# Tuning a minibinder against WhiB

The target is the transcriptional regulator WhiB.

Target sequence: MEGWRASAACRNVDPDLFFPVGNGAPALIQAEEAKEICLRCPVREACLDWAMDDARQVTGVWGGLREDERRALKRRLKRRAVGSDRSGGAAAGDRSP

Starting minibinder: LSYFERLQQEAERRFREAQRVARRAEASRRNLRHLKTIGRALVKLQREFQRSGGTASPELIKLLEDAFEELMEFLEELEEQEEELRRRRQ

Folding the sequences together gives this model.
């Protein structure tokens, strides 16, 4: 399951790179540098899937996304899953004449 | 020197000052990481300036100005922490 970590492009990079501090331009610039490494990572999708688990509340850049971007993605996926799964029969109705 | 180069030189001087103040203030692990984040940004902006053949776009200048402003705000915070530590040890 988590064997993907051994193949991650970031394993030999300073881990602090992936955890910028601050709310201004320096943090965003550092996050973009970290994302460049993630874009070349052969296990980027597995890393992102791991970080997207609702049981996890990890900070920093994982799988090419900042924490705020992952939160936004989670909200979008939840809206799509709920709306998509429940909307199919509304117009046809369950009415049985 | 161009405006970008002058501002970069000043940012480097203030960054070194911030490192010294952080040591004297016994800055927290988070504060040291914040300084490291600012430092990485300054290095990245210099590399981008060099890649552009020494021509700074308006966007690159704004990023350096924003990074410098954050550095100066953070330096002020570190100086306040140093003064508070000094008073507590009297």
């Amino acid at each position: 399951m988590e064997g993907w970590r051994a193949s991650a492009a970031c394993r030999n990079v300073d881990p602090d790179l992936f955890f910028p501090v601050g709310n201004g331009a320096p943090a965003l610039i550092q996050a973009e540098e970290a994302k460049e490494i993630c874009l070349r990572c052969p296990v980027r999708e597995a890393c992102l899937d791991w970080a997207m688990d609702d049981a996890r509340q990890v900070t920093g850049v994982w799988g090419g996304l900042r924490e705020d971007e992952r939160r936004a993605l989670k909200r979008r996926l939840k809206r799509r899953a709920v709306g998509s799964d429940r909307s199919g029969g509304a117009a046809a109705g369950d009415r049985s004449p | 020197l161009s405006y970008f180069e002058r501002l970069q030189q000043e940012a480097e001087r203030r960054f070194r000052e911030a490192q010294r103040v952080a040591r004297r203030a016994e800055a927290s692990r988070r504060n040291l990481r914040h300084l490291k984040t600012i430092g990485r940004a300054l290095v990245k902006l210099q590399r981008e300036f060099q890649r552009s053949g020494g021509t700074a776009s308006p966007e690159l200048i704004k990023l350096l100005e924003d990074a410098f402003e954050e550095l100066m705000e953070f330096l002020e915070e570190l100086e306040e922490q140093e003064e508070e530590l000094r008073r507590r040890r009297q």

All structures and binding outcomes here are computed predictions, and none has been measured in an experiment.

## 1. Alanine 41 to glutamate

Mutating alanine 41 to glutamate seems to diminish predicted affinity sharply. Ala41, on the binder's second helix, rests against the target's Pro26 and Ile29, and the mutant has no reliable bound structure. A longer, charged side chain probably fits poorly against this nonpolar patch. Alanine stays.

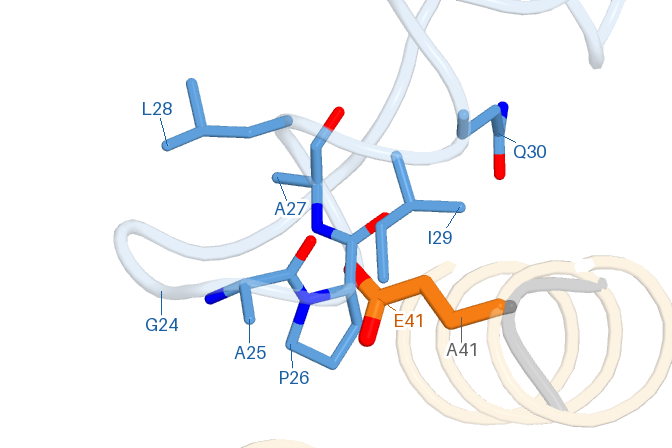
Alanine 41 (gray) to glutamate (orange), overlaid on the earlier pose, with target residues including Pro26 and Ile29 in blue. These views use one predicted model apiece and draw its polar contacts as dashes; the text goes by what most predictions agree on, which may be fewer bonds.

## 2. Arginine 30 to proline

This step changes arginine 30 to proline, and predicted binding holds. Arg30 leans on the target's Val21, whereas proline only grazes it, and the binder's Arg33 also loses its contact there. These contacts look dispensable, but with nothing gained, the mutation is left behind.

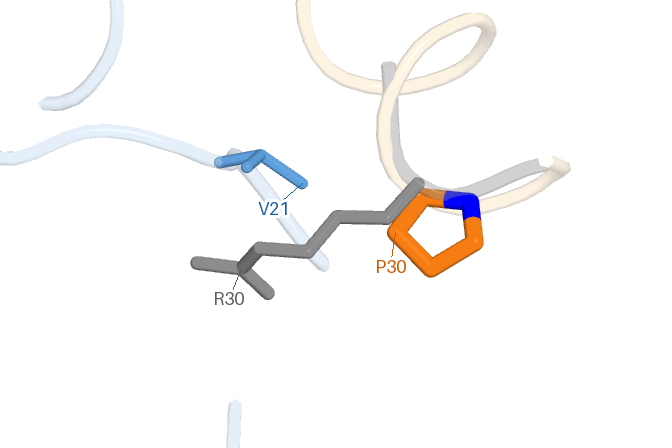
Arginine 30 to proline, beside the target's Val21.

## 3. Alanine 67 to proline

Changing alanine 67 to proline greatly loosens the binder's modelled grip. Ala67 meets the target's Pro26 from the third helix, and the mutant cannot be placed with confidence. Proline lacks the backbone hydrogen that helical bonding needs, so it may distort this helix. It is dropped.

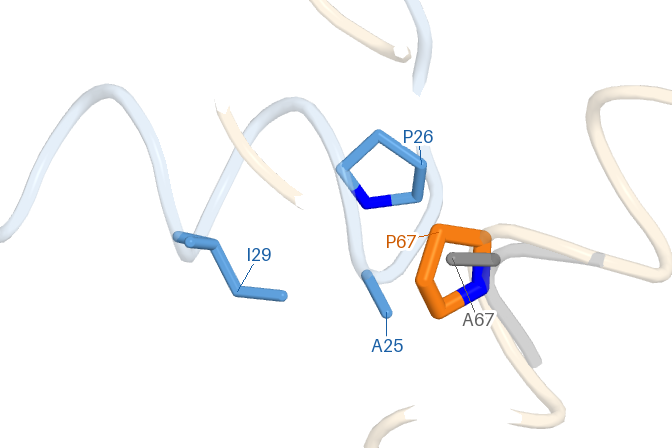
Alanine 67 to proline, overlaid on the earlier pose near the target's Ala25, Pro26 and Ile29.

## 4. Alanine 67 to threonine

With alanine 67 mutated to threonine, predicted binding improves. Both residues sit against the target's Pro26, so no new contact partner explains the gain, although a small side chain with a hydroxyl may fit this spot better. Thr67 joins the best design so far.

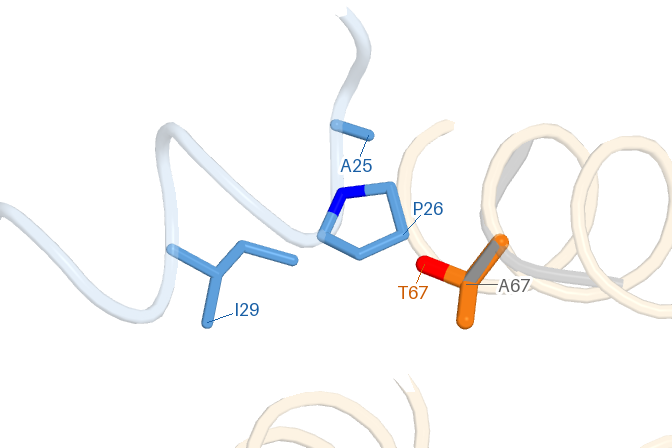
Alanine 67 to threonine, with the target's Ala25, Pro26 and Ile29.

## 5. Leucine 63 to alanine

From what the model says, leucine 63 to alanine likely has little effect on binding. Leu63 reaches from the third helix to the target's Ile29, while alanine only brushes Ile29 and nearby Ala25. This hydrophobic contact appears secondary. The design keeps leucine.

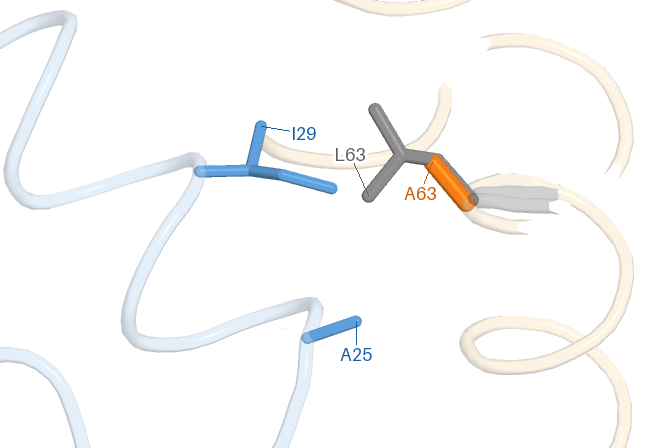
Leucine 63 to alanine, near the target's Ala25 and Ile29.

## 6. Lysine 36 to arginine and lysine 44 to tyrosine

Together, lysine 36 to arginine and lysine 44 to tyrosine seem to leave predicted affinity intact. On the second helix, Lys36 forms salt bridges with the target's Asp14 and Asp16, and arginine retains only the Asp16 bridge. Tyr44 still lies against the target's Ile29 but gives up lysine's bridge to Glu36. The losses may be minor, or the mutations may offset each other. Neither is kept.

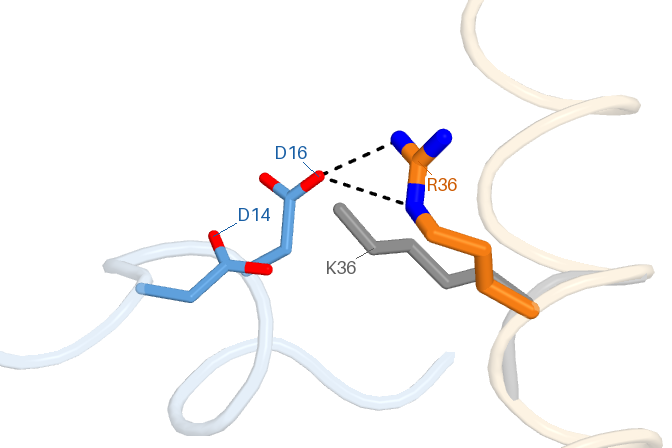
Lysine 36 to arginine, with the target's Asp14 and Asp16.

## 7. Alanine 41 to glycine

Here the mutation is alanine 41 to glycine, and computed binding holds. Alanine's packing against the target's Pro26 and Ile29 dwindles to a faint touch on Ile29. The binder's Lys44 also loses its bridge to the target's Glu36, and its Leu63 loses contact with Ile29. Position 41 apparently tolerates shrinking, though alanine remains.

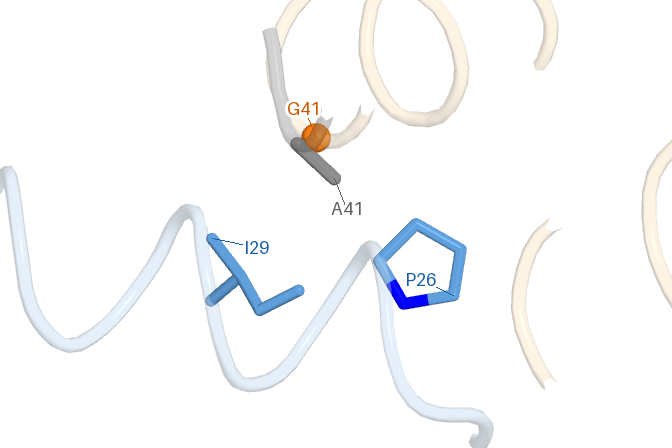
Alanine 41 to glycine, beside the target's Pro26 and Ile29.

## 8. Arginine 40 to serine

Introducing arginine 40 to serine into the best design so far loosens its predicted grip. Arg40, on the second helix, pairs with the target's Asp14 and lies along Leu17 and Gln30. Serine keeps only the Gln30 contact, probably because it is too short to reach the others. It is discarded.

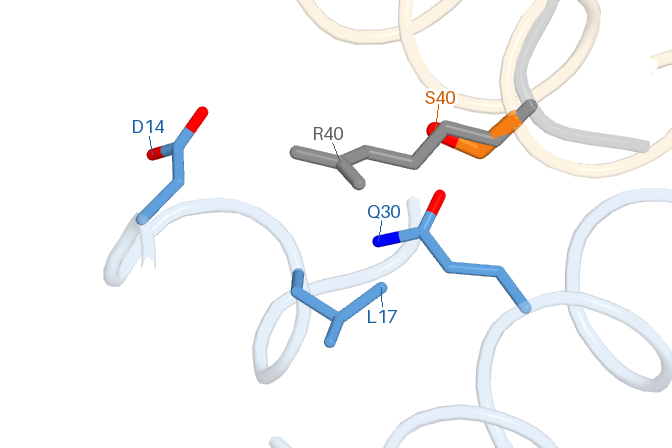
Arginine 40 to serine, with the target's Asp14, Leu17 and Gln30.

## 9. Threonine 37 to tyrosine

With threonine 37 mutated to tyrosine, predicted binding weakens drastically. Thr37 nestles among the target's Pro26, Ala27 and Gln30, hydrogen bonding to Gln30 and the backbone of Val21. The mutant yields no trustworthy complex. A large ring likely crowds this site and cannot put its hydroxyl where threonine does. Threonine stays.

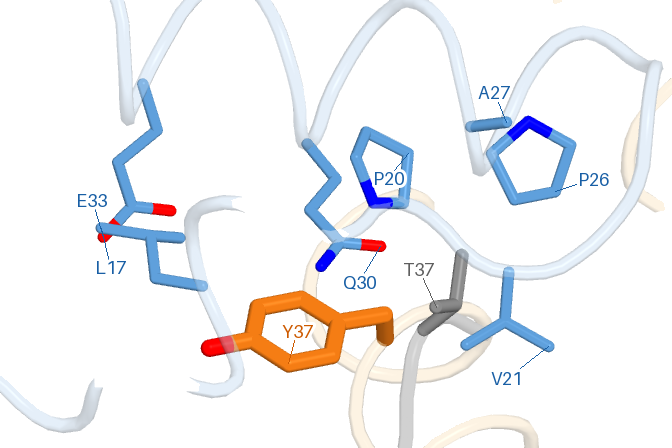
Threonine 37 to tyrosine, among target residues including Val21, Pro26, Ala27 and Gln30.

## 10. Lysine 44 to arginine and serine 52 to glycine

According to the model, lysine 44 to arginine plus serine 52 to glycine likely enhances binding. Like lysine, Arg44 touches the target's Ile29 and forms a salt bridge with Glu36. Position 52, further along the second helix, makes no lasting target contact either way. The contacts don't explain the gain, and neither mutation can be credited alone. Both carry forward.

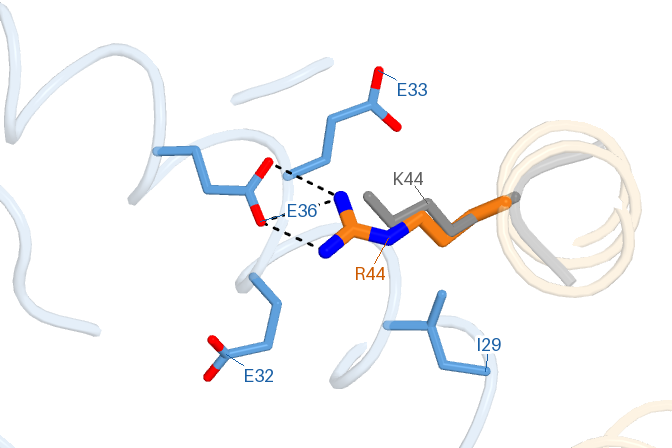
Lysine 44 to arginine, with the target's Ile29, Glu32, Glu33 and Glu36.

## 11. Threonine 37 to phenylalanine and arginine 47 to glutamine

Pairing threonine 37 to phenylalanine with arginine 47 to glutamine seems to diminish predicted affinity severely. Phe37 lies against the target's Asp16, Leu17 and Gln30 without threonine's hydrogen bonds, and Gln47 loses arginine's glancing contact with the target's Glu33.

Elsewhere, the binder's Arg40 leaves the target's Asp14 and Gln30 to pair with Glu33, and the binder's Arg30 lets go of Val21. Bulk at position 37 is the likelier cause, given step 9, but this pair cannot prove it. Both mutations are dropped.

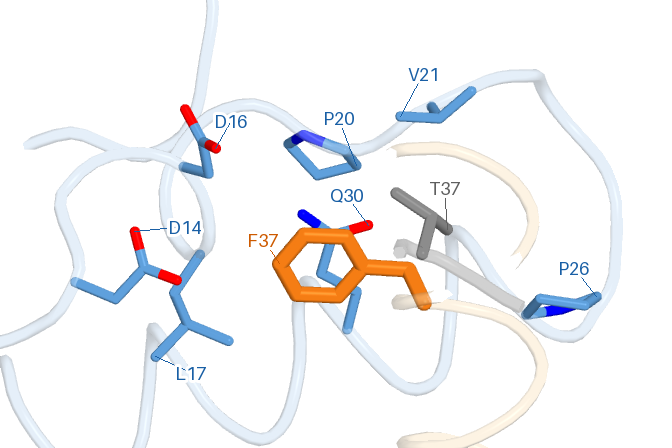
Threonine 37 to phenylalanine, with target residues including Asp16, Leu17, Val21 and Gln30.

## 12. Alanine 41 to valine and threonine 67 to methionine

This step combines alanine 41 to valine with threonine 67 to methionine, and predicted binding worsens greatly. Both original residues touch the target's Pro26, with Ala41 also meeting Ile29, and no dependable binding mode emerges for the mutant. Either larger side chain, or both, could overcrowd this patch. Neither is kept.

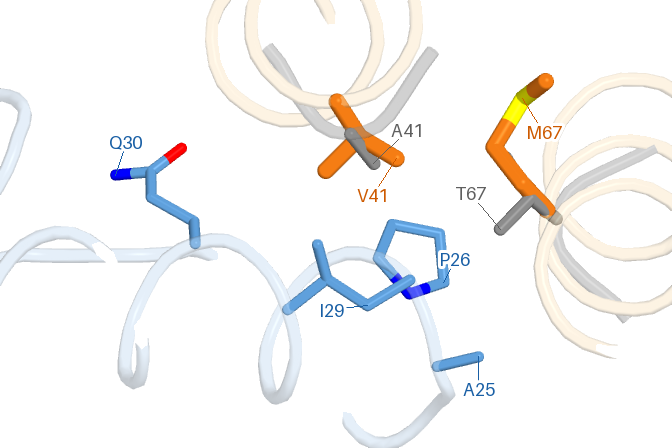
Alanine 41 to valine and threonine 67 to methionine, with the target's Ala25, Pro26, Ile29 and Gln30.

## 13. Lysine 36 to asparagine

Changing lysine 36 to asparagine loosens the design's modelled grip. The salt bridges to the target's Asp14 and Asp16 vanish, leaving a marginal contact with Gln30. Since arginine is tolerated in step 6, this acidic loop seems to favor a long, positively charged partner. Lysine stays.

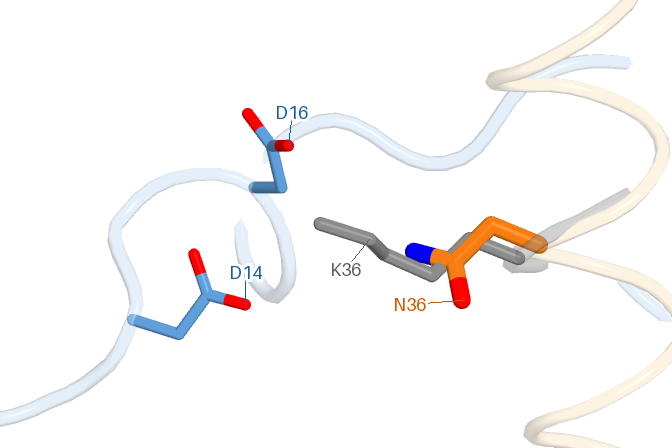
Lysine 36 to asparagine, near the target's Asp14 and Asp16.

## 14. Arginine 40 to tyrosine

With arginine 40 mutated to tyrosine, predicted binding improves. Tyrosine replaces the salt bridge to the target's Asp14 with a hydrogen bond and still covers Leu17 and Gln30. Meanwhile, the binder's Arg44 gains packing against the target's Glu32 and Glu33, plus a salt bridge to Glu33. Set beside serine's result, this suggests that reach and packing matter more than charge at position 40. Tyr40 enters the best design so far.

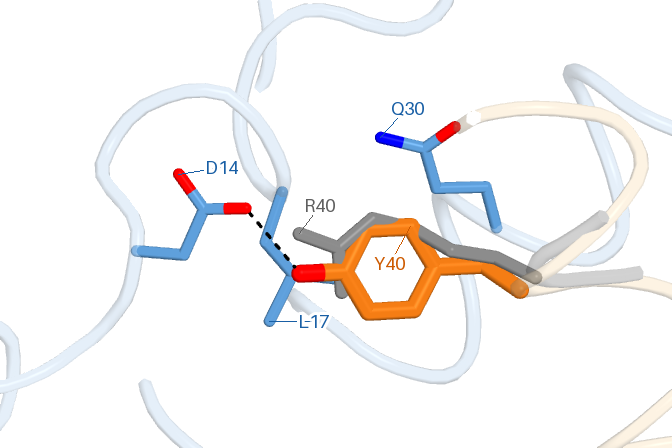
Arginine 40 to tyrosine, with the target's Asp14, Leu17 and Gln30.

## 15. Threonine 37 to histidine and arginine 44 to asparagine

The model suggests that threonine 37 to histidine with arginine 44 to asparagine greatly diminishes binding. The mutant's placement is too uncertain to read contacts from. Histidine may crowd threonine's hydrogen-bonded niche, and short, neutral asparagine cannot reproduce arginine's salt bridges to the target's Glu33 and Glu36. Their effects cannot be separated, and both are discarded.

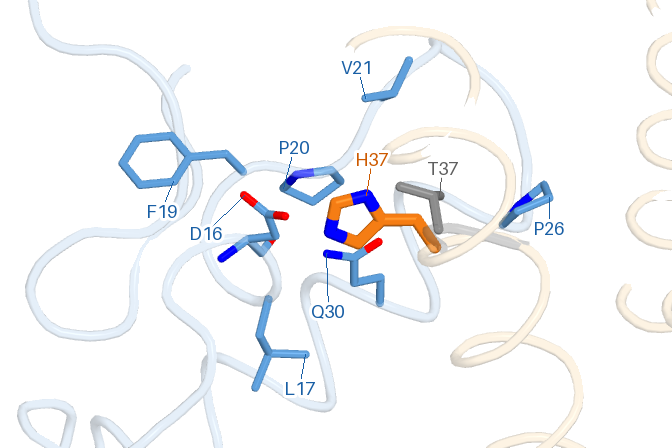
Threonine 37 to histidine, overlaid on the earlier pose among target residues including Val21, Pro26 and Gln30.

## 16. Isoleucine 38 to methionine

Isoleucine 38 to methionine seems to leave predicted affinity intact. Either hydrophobic side chain rests on the target's Pro26, so exact shape may matter little here. A salt bridge appears between the binder's Arg51 and the target's Glu36 without evident benefit. Isoleucine remains.

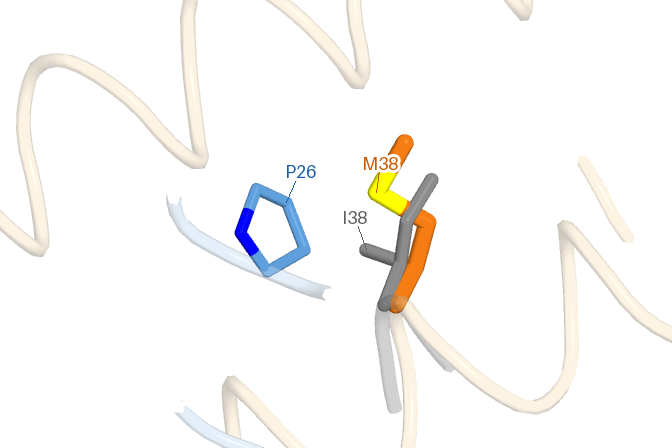
Isoleucine 38 to methionine, beside the target's Pro26.

## 17. Arginine 44 to glutamate

Here the mutation is arginine 44 to glutamate, and computed binding worsens steeply. Arg44 runs along the target's Ile29, Glu32 and Glu33, forming salt bridges with Glu33 and Glu36. The mutant finds no convincing bound arrangement, plausibly because these glutamates repel another negative charge. Arginine stays.

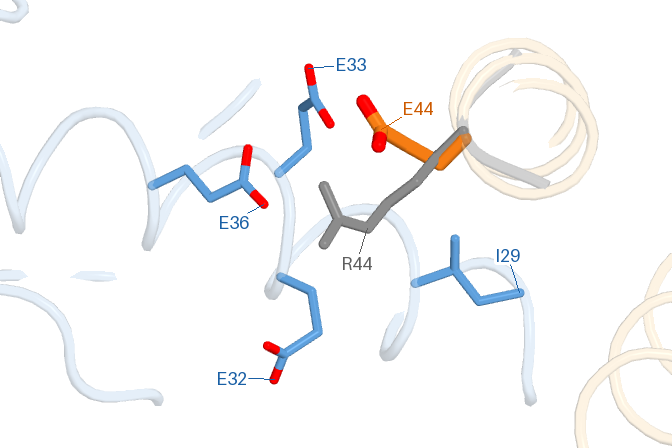
Arginine 44 to glutamate, overlaid on the earlier pose with the target's Ile29, Glu32, Glu33 and Glu36.

## 18. Threonine 67 to serine

Introducing threonine 67 to serine leaves the predicted grip essentially unchanged. Serine still sits against the target's Pro26, which suggests that threonine's extra methyl group contributes little. The design keeps threonine.

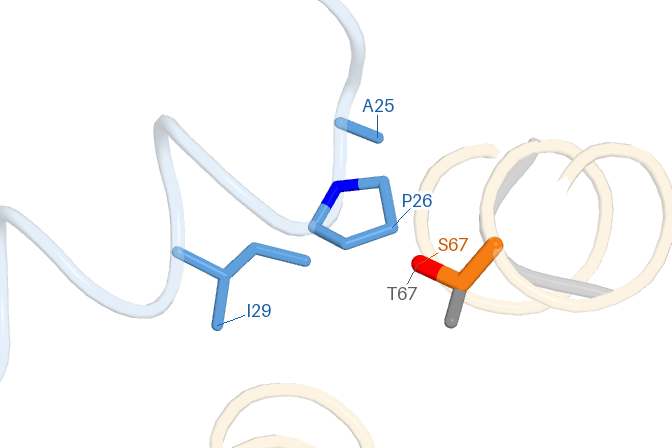
Threonine 67 to serine, with the target's Ala25, Pro26 and Ile29.

## What WhiB wants from a binder

The overall best design comes from step 14 and is predicted to bind far better than the start, with a confidently modelled interface. It carries arginine 40 to tyrosine, lysine 44 to arginine, serine 52 to glycine and alanine 67 to threonine.

Final sequence: LSYFERLQQEAERRFREAQRVARRAEASRRNLRHLKTIGYALVRLQREFQRGGGTASPELIKLLEDTFEELMEFLEELEEQEEELRRRRQ

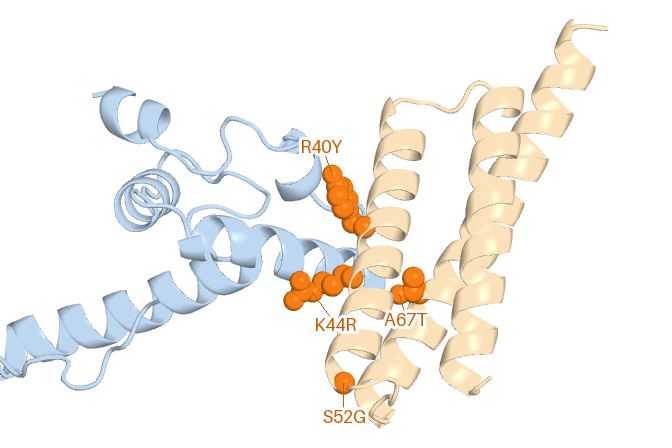
The final complex, with the target in pale blue, the binder in pale orange and side chains that differ from the start as orange spheres.

The predictions favor an interface carried by the binder's second helix, with small residues at its center. Thr37 supplies hydrogen bonds to the target's Gln30 and Val21 backbone, while Ala41 fits against Pro26 and Ile29. On the third helix, position 67 does well with threonine or serine beside that same proline.

Around this center, longer side chains reach the target's acidic groups. The predictions favor a positive charge at binder position 36, facing Asp14 and Asp16, and tyrosine at 40, combining packing with a hydrogen bond to Asp14. Arginine at 44 suits the target's glutamate-rich helix, although a variant with tyrosine there also holds up. Binder positions 30, 38 and 63 tolerate the substitutions tried.

The changes to avoid, by these predictions, are rings at binder position 37, glutamate at 41 or 44, short neutral side chains at 36 or 40, proline at 67, and enlarging 41 and 67 together.